# Side-chain replacements in an antibody Fv against the L-rhamnose operon regulatory protein

The site on the L-rhamnose operon regulatory protein of Enterobacteriaceae posed a problem of mixed chemistry. Its largely helical surface placed leucine and methionine among histidines and charged side chains, so a binder had to cover nonpolar patches without stranding polar groups away from water.

Target sequence: MPWRINFLSLRTLHRQLKQQTGLTPQRYLNRLRLMKARHLLRHSEASVTDIAYRCGFSDSNHFSTLFRREFNWSPRDIRQGRDGFLQ

Starting Fv: VH: EVQLVESGGGLVQPGRSLRLSCTASGFTFSSHTMSWVRQAPGKGLEWVAEIRSKKRNYHTEYAESVKGRFTISRDDSKSIVYLQMNSLRTEDTALYYCTRLELGDDGENLSLAFVLDVWGKGTTVTVSS VL: DIQMTQSPSSVSASVGDRVTITCRASQSILDDLNWYQQKPGKAPKLLIYAASILQSGVPSRFSGSGSGTDFTLTISSLQPEDFASYFCQQSLDNPATFGGGTKVEME

In silico complex, binder last:
Amino acid sequence: MPWRINFLSLRTLHRQLKQQTGLTPQRYLNRLRLMKARHLLRHSEASVTDIAYRCGFSDSNHFSTLFRREFNWSPRDIRQGRDGFLQ
Amino acid sequence: EVQLVESGGGLVQPGRSLRLSCTASGFTFSSHTMSWVRQAPGKGLEWVAEIRSKKRNYHTEYAESVKGRFTISRDDSKSIVYLQMNSLRTEDTALYYCTRLELGDDGENLSLAFVLDVWGKGTTVTVSS
Amino acid sequence: DIQMTQSPSSVSASVGDRVTITCRASQSILDDLNWYQQKPGKAPKLLIYAASILQSGVPSRFSGSGSGTDFTLTISSLQPEDFASYFCQQSLDNPATFGGGTKVEME
């Protein structure tokens, strides 16, 4: 019963998001935060630690692990253009 | 006072070239990413290109609609950003704005977002047979 | 690319009216949405960044709200100088993309 007139439960919202994106809400949110972090790394001088914190991560090592999993490059690699972004 | 002044627009035929200039004053030009945004007559805004600071190796990025035809460049000693537009098409007809990219930072709310905080008045490019 | 859809395309209003403009992203953009005002014959001017933060010098009658995909710009009591076009813009990722604009015009 994915839709009810009166309200949607948190479980129902999780199911809808997973069906649309293939991700749980937390994993989808983390992907967006990692995309924001990559954009900041490419286009600003903010430190890797500050970027992680401002993007909602409390631990820069955990951030770096998730970032590498998502993009196959470390935050430092992206900052330095080693992914080929700078050519 | 921060100012951006564009020049070099004009009427050109399709397939021709044109070079726009943007002279900046009132801020440390060499430390900012600069961009071009265009607005076709009666239409919305389209980001065109950007060029980063020397610290970011002057890296450039382009909208797909102009990639391979347009080249953004800068001269930090003169505080000028350029847009070389080759192989112009009628759909390139627009008012071209020079813009400054800035990192909006509200430490109280921990908010961090890129903004185009300064815009020039624009220079008109008309591509017509 | 992240598409931004703005509505309405125009609104006719009188001085003192409350005006609400909406912007929808094709995917979540967190709170990375900016609002610009463009008066006729003039360049755009930044009003609001990060969905809700007023740029310095912007009157408090302007407010922004929303996160994720749905965002709103509100003018609580329209003034004569507020007749203009308004554009949303996402800043989560390149290419930067803008809404189609909303023209607020005098009734």

All structures and effects on binding were computed predictions, not measurements. Numbering is sequential along each chain and follows no antibody scheme. Binder residues carry the prefix VH or VL, and unprefixed residues belong to the target. Each mutant was made from the running best, initially the starting Fv, and compared with it.

## 1. VH R56T/VL L30V

VH Arg56 in CDR-H2 formed a salt bridge with Glu45 and a hydrogen bond to the Arg79 backbone, while VL Leu30 in CDR-L1 lay against Leu32, Arg33 and Lys36. Replacing them with threonine and valine sharply lowered predicted affinity. The mutant could not be placed reliably on the target. Both shorter side chains may have fallen short of their partners, but their effects could not be separated.

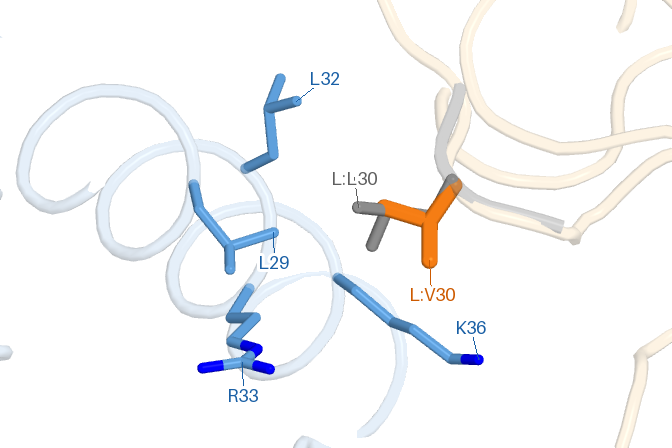
VL L30V is overlaid on the earlier pose near Leu29, Leu32, Arg33 and Lys36, with the old side chain gray, the new one orange and target residues blue. In every panel, a dashed line is a polar contact in that particular model; the text goes by what most predictions agree on, which may be fewer bonds.

## 2. VH K55R/VL L92M

Arginine replaced VH Lys55 of CDR-H2, which rested on Glu45, and methionine replaced VL Leu92 of CDR-L3, which rested on Lys36. The modelled interaction suffered, and no dependable binding geometry emerged. Charge and nonpolar character were conserved, so shape may have mattered at one or both positions.

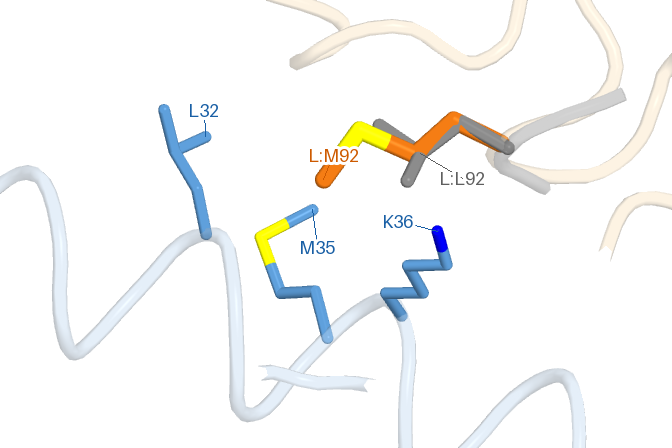
VL L92M is shown with Leu32, Met35 and Lys36.

## 3. VH R52E/R56D

Two CDR-H2 arginines became acidic: VH Arg52, which hydrogen-bonded to His43 and contacted both it and Phe85, and VH Arg56, the partner of Glu45. The mutant was predicted to bind far less strongly than the running best. Its contacts were uncertain, but the charge reversals probably removed hydrogen-bond donors and set a carboxylate against Glu45.

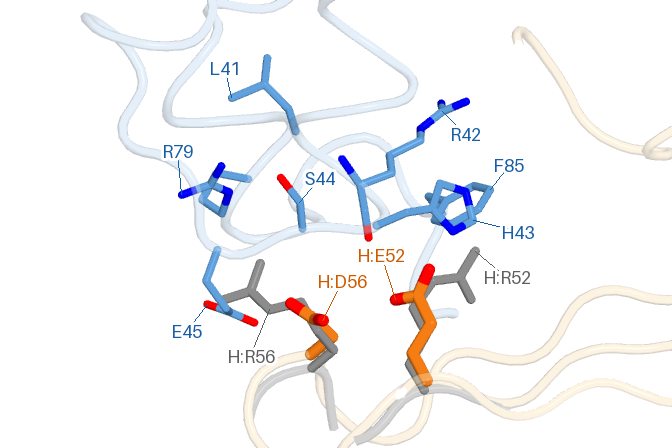
VH R52E/R56D is overlaid on the earlier pose near His43, Glu45, Arg79 and Phe85.

## 4. VH F114Q

VH Phe114 in CDR-H3 sat against His39, Leu40, His43 and Ser44. Glutamine here greatly reduced computed affinity and left the complex poorly defined. A polar amide was presumably a poor cover for Leu40 and the flanking histidine rings.

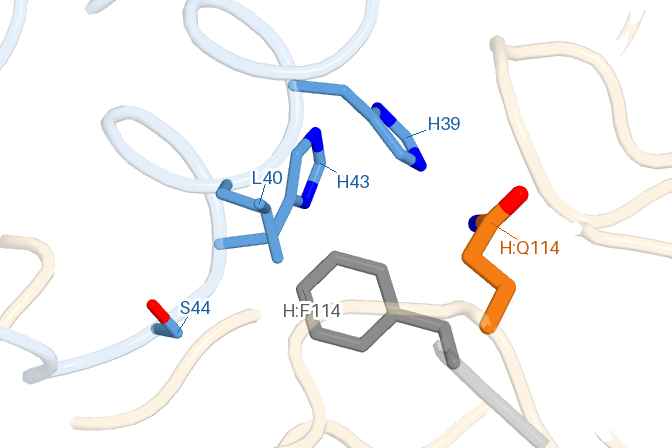
VH F114Q is overlaid on the earlier pose beside His39, Leu40, His43 and Ser44.

## 5. VH L112D

Aspartate replaced VH Leu112 of CDR-H3, whose side chain contacted Leu40 and Arg54 and whose backbone hydrogen-bonded to Lys36. The predicted interaction suffered badly, with no trustworthy arrangement of the partners. Despite the basic residues nearby, burying a carboxylate against Leu40 probably cost more than charge pairing could return.

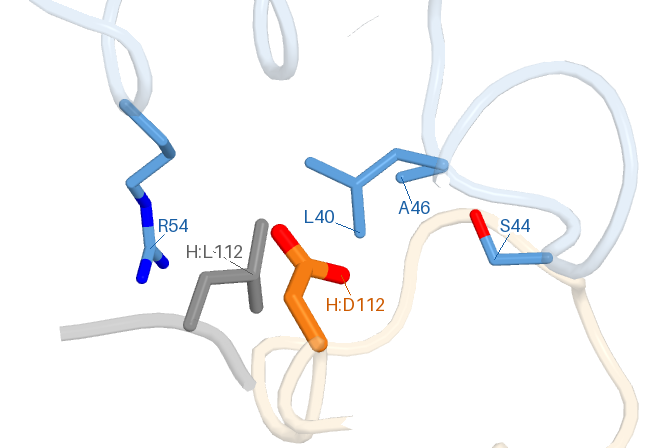
VH L112D is overlaid on the earlier pose near Leu40, Ser44, Ala46 and Arg54.

## 6. VH F114Y/VL L92H

This mutant added a hydroxyl to VH Phe114, beside His39, Leu40 and His43, and put histidine in place of VL Leu92, beside Lys36. It was expected to bind much less strongly than the running best, and its orientation was unresolved. Both replacements brought polar groups into packing contacts, and either could have been responsible.

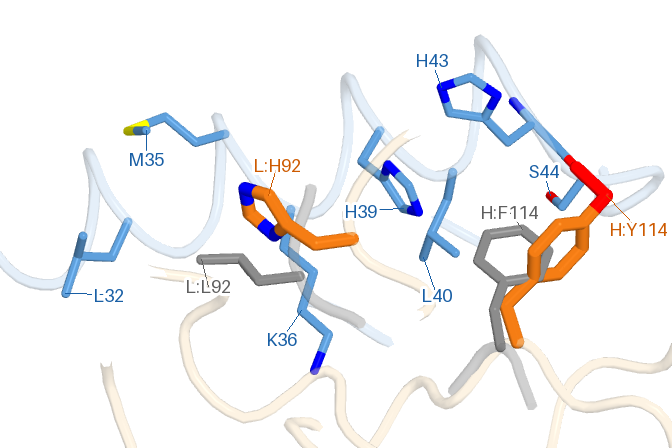
VH F114Y/VL L92H is shown with Met35, Lys36, His39, Leu40 and His43.

## 7. VH R56S

VH Arg56, which engaged Glu45 and the Arg79 backbone, was changed alone to serine. The replacement lowered predicted affinity. No reliable contacts could be assigned, but serine has neither the reach nor the charge of arginine, and probably lost those interactions.

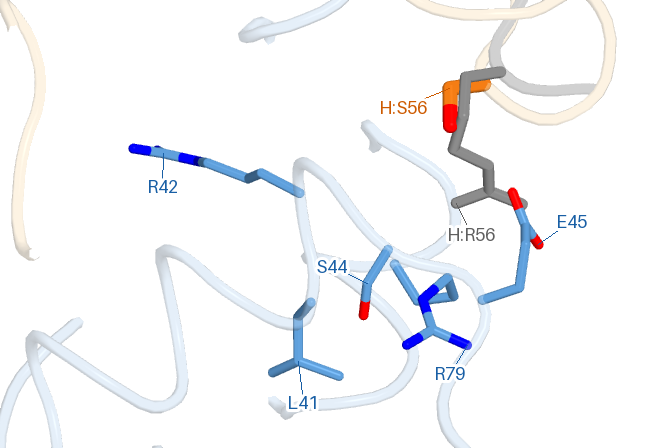
VH R56S is overlaid on the earlier pose near Leu41, Ser44, Glu45 and Arg79.

## 8. VH L103A

VH Leu103 in CDR-H3, which only grazed Leu40 and Ser44, was shortened to alanine. The computed interaction suffered severely, and the binding mode became uncertain. Such light contacts did not explain the loss, although the leucine may have supported the shape of the loop. The starting Fv remained the running best.

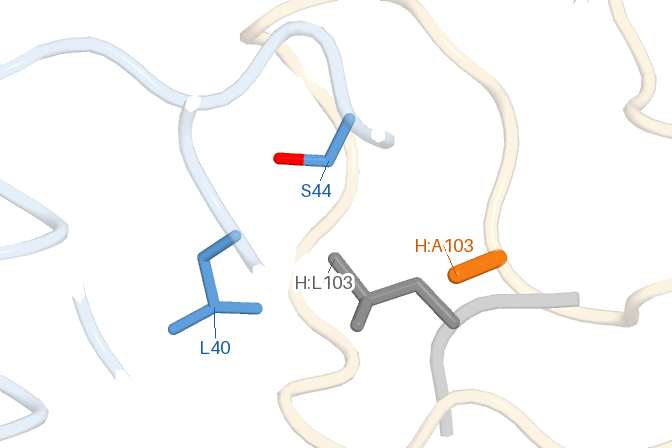
VH L103A is overlaid on the earlier pose beside Leu40 and Ser44.

## 9. VL D31L

Leucine replaced VL Asp31 of CDR-L1, a salt-bridge partner of Lys36. The mutant was predicted to bind about as strongly as the running best and was not retained. The leucine made no persistent target contact, and the neighboring VL Asp32 may have been enough to satisfy Lys36.

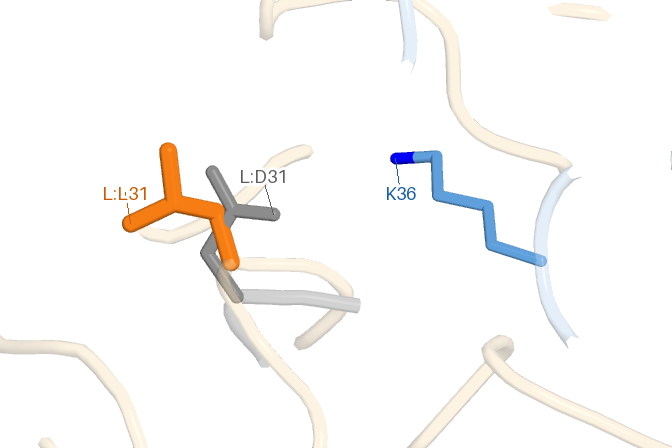
VL D31L is shown with Lys36.

## 10. VH N57K/L110G

VH Asn57 in CDR-H2 brushed Leu86, and VH Leu110 in CDR-H3 lay against Tyr53 and Arg54. Changing them to lysine and glycine raised predicted affinity, and this mutant became the running best. VH Lys57 only skimmed Leu86 and Gln87, as VH Gly110 did Arg54, so the contacts did not account for the gain. Glycine may have let the loop settle differently, but neither replacement was tested alone.

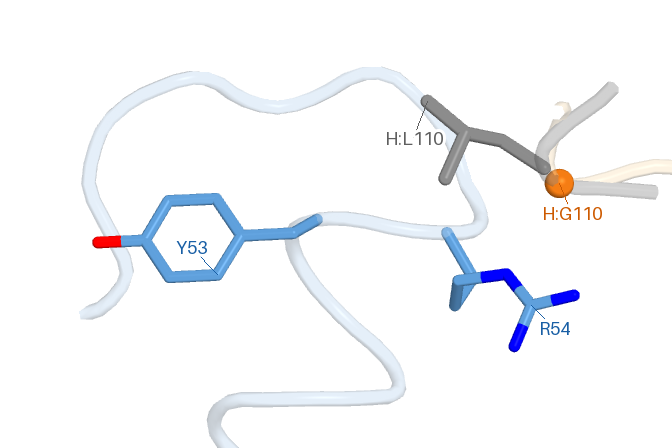
VH L110G is shown with Tyr53 and Arg54.

## 11. VH G104A

Alanine replaced VH Gly104, a CDR-H3 residue with no lasting target contact. The modelled interaction was essentially unaffected, and glycine was kept. The alanine also stayed clear of the target, suggesting that the loop had room for a methyl group but no use for it.

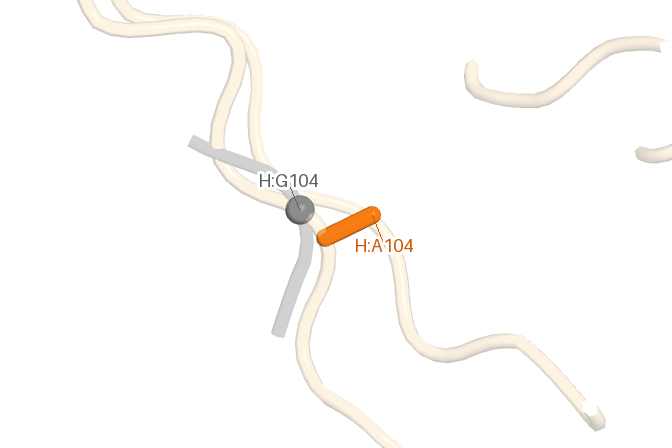
VH G104A is shown with no target residue close enough to draw.

## 12. VL D32T

VL Asp32 in CDR-L1, which both pressed against Lys36 and paired with its charge, became threonine. Predicted binding was about as strong as that of the running best, which stayed in place. Threonine preserved the packing without the salt bridge, perhaps tolerably because VL Asp31 still offered a countercharge.

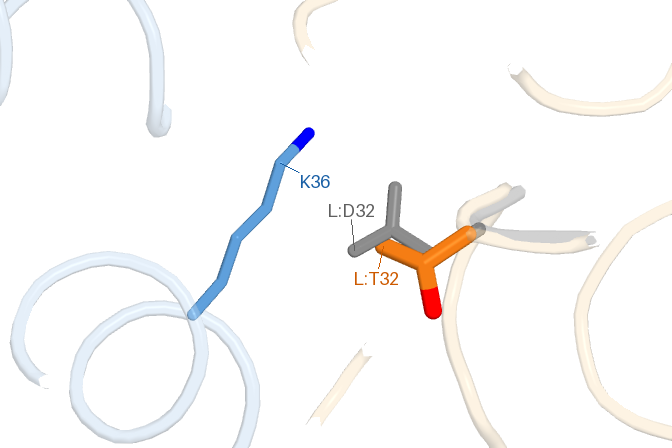
VL D32T is shown with Lys36.

## 13. VH S31R

VH Ser31 in CDR-H1 had no consistent contact with the target. Arginine at this position raised computed affinity and was carried forward. It made no stable contact either, but the interface shifted elsewhere. VH Thr33 gained a hydrogen bond to His43, VH Arg56 gained one to the Ser44 backbone, and VL Leu92 reached Met35, while VH Lys55 left Glu45 and VH Phe114 left Ser44. The benefit therefore appeared to be indirect.

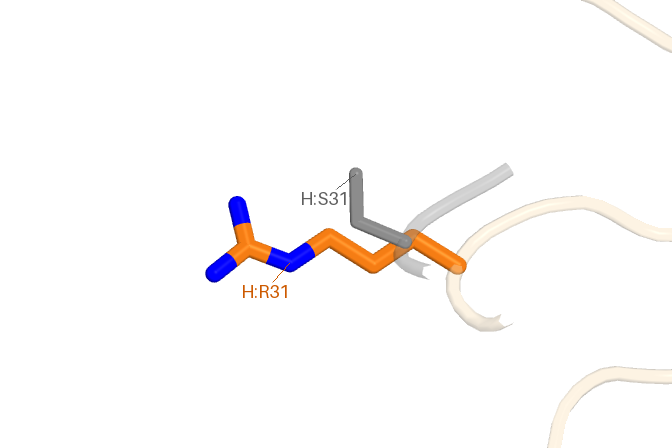
VH S31R is shown with no target residue within drawing range.

## 14. VL D93G

Glycine replaced VL Asp93 of CDR-L3, which in the running best contacted Met35 and formed a salt bridge with Arg38. The predicted interaction suffered, and aspartate was kept. Glycine made neither contact, and VH Thr33 lost its hold on His43, although VH Lys55 and VH Phe114 regained their earlier contacts. The aspartate may thus have helped to orient the whole Fv.

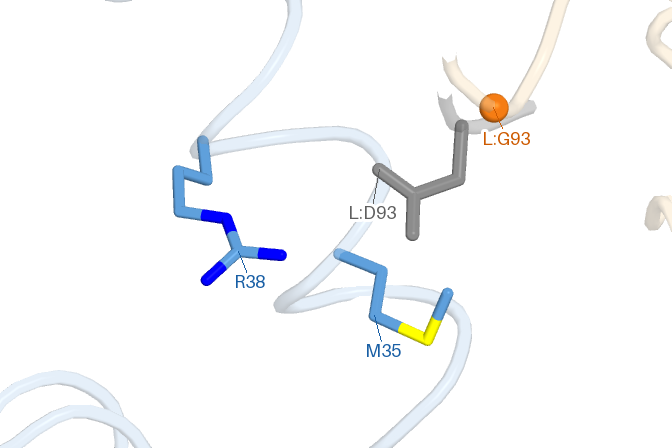
VL D93G is shown with Met35 and Arg38.

## 15. VH F114L

VH Phe114, now resting on His39, Leu40 and His43, became leucine. The mutant was predicted to bind far more strongly than the running best and succeeded it. Leucine touched the same residues. Elsewhere, VH Lys57 met Gly81, VL Leu30 met Arg33, VH Leu103 moved from Leu40 to Ser44, and VL Leu92 left Met35. Taken with the glutamine result, this suggested that the patch favored a nonpolar side chain and accommodated a branched aliphatic one better than a bulkier ring.

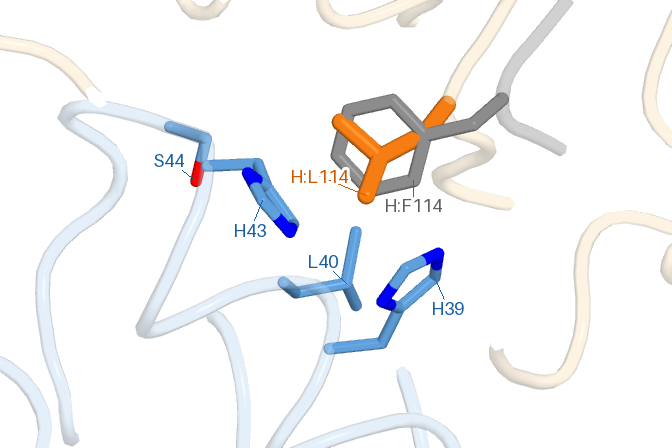
VH F114L is shown with His39, Leu40, His43 and Ser44.

## 16. VH R56W/L114T

By this stage VH Arg56 paired with Glu45, lay along Arg42 and Arg79, and hydrogen-bonded to the backbones of Leu41, Ser44 and Arg79. VH Leu114 covered His39, Leu40 and His43. Replacing them with tryptophan and threonine steeply lowered predicted affinity, and the mutant, which had no credible docked structure, was dropped. Tryptophan probably could not reproduce the polar network, and threonine offered less nonpolar surface, but the share of each was unknown.

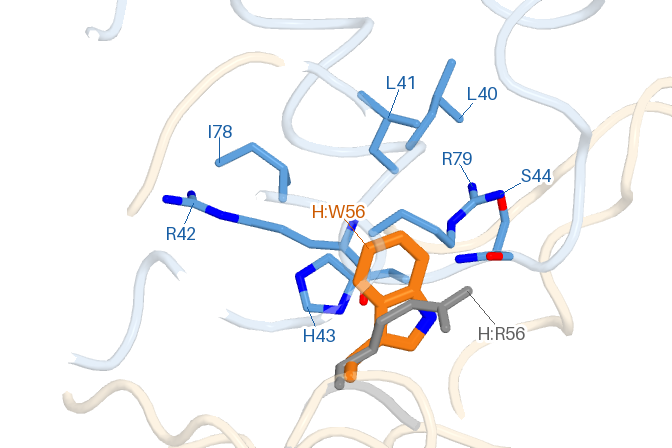
VH R56W is overlaid on the earlier pose near Leu41, Arg42, Ser44 and Arg79.

## 17. VH D105Y

Tyrosine replaced VH Asp105 of CDR-H3, which formed a salt bridge with Arg54. The computed interaction was little affected, and the running best stood. Tyrosine hydrogen-bonded to Arg54, which may have compensated for the lost charge pair.

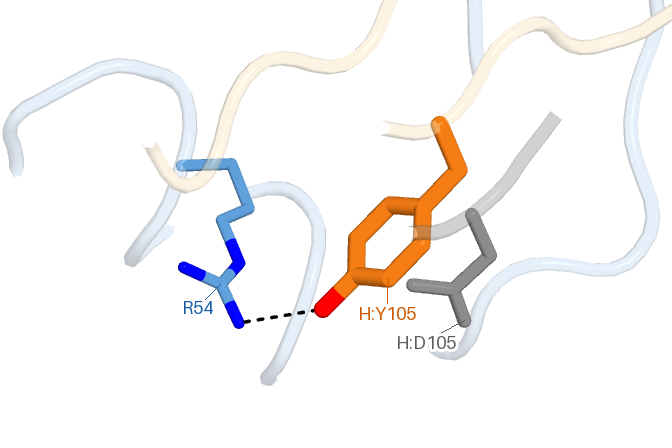
VH D105Y is shown with Arg54.

## 18. VH G107P

VH Gly107 in CDR-H3, whose backbone hydrogen-bonded to Arg54, became proline. The mutant was expected to bind about as strongly as the running best and was not adopted. Proline made only glancing contact with Arg54, but the backbone of VH Ser111 gained a hydrogen bond to it, apparently offsetting the loss.

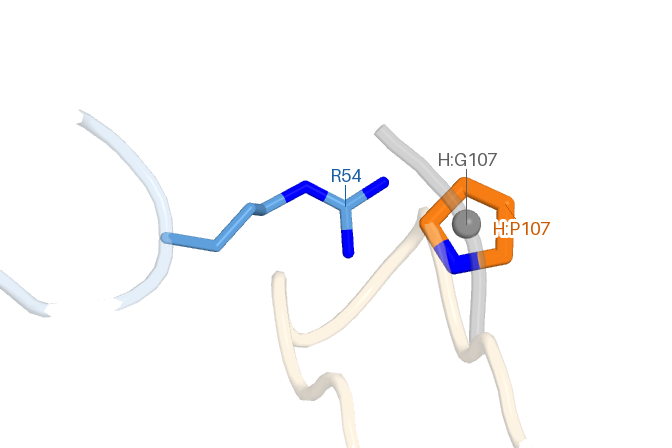
VH G107P is shown with Arg54.

## The final design and the preferences of the target

The best design overall was mutant 15, which carried VH S31R/N57K/L110G/F114L and an unchanged VL. It was predicted to bind far more strongly than the starting Fv, through a confidently modelled interface.

Final Fv: VH: EVQLVESGGGLVQPGRSLRLSCTASGFTFSRHTMSWVRQAPGKGLEWVAEIRSKKRKYHTEYAESVKGRFTISRDDSKSIVYLQMNSLRTEDTALYYCTRLELGDDGENGSLALVLDVWGKGTTVTVSS VL: DIQMTQSPSSVSASVGDRVTITCRASQSILDDLNWYQQKPGKAPKLLIYAASILQSGVPSRFSGSGSGTDFTLTISSLQPEDFASYFCQQSLDNPATFGGGTKVEME

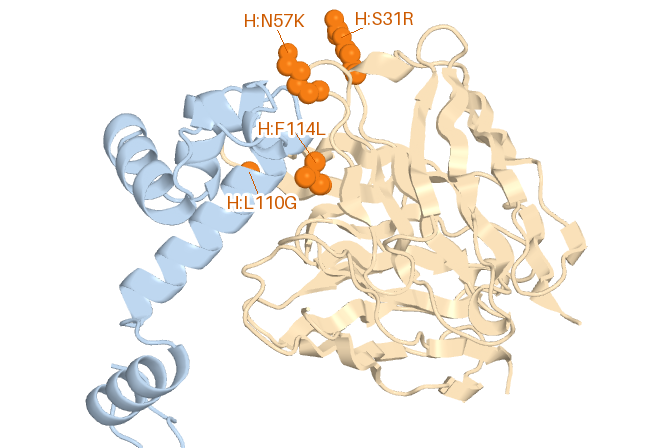
The final complex is shown with the target pale blue, the binder pale orange and the side chains that differ from the start as orange spheres.

The predictions favored aliphatic side chains from CDR-H3 around Leu40: leucine at VH 114 against His39, Leu40 and His43, leucine at VH 112 against Leu40 and Arg54, and leucine over alanine at VH 103. Around this patch they favored arginine at VH 56, reaching Glu45 and the nearby target backbone, and aspartate at VL 93, facing Arg38. Arginine at VH 31 and the pair of lysine at VH 57 and glycine at VH 110 were also preferred, for less evident reasons.

The salt bridges from VL 31 and VL 32 to Lys36, and from VH 105 to Arg54, were individually dispensable in the models. The changes to avoid, by the same predictions, were polar or charged groups at VH 112 and VH 114, truncation at VH 56, VH 103 or VL 93, and joint charge reversal at VH 52 and VH 56.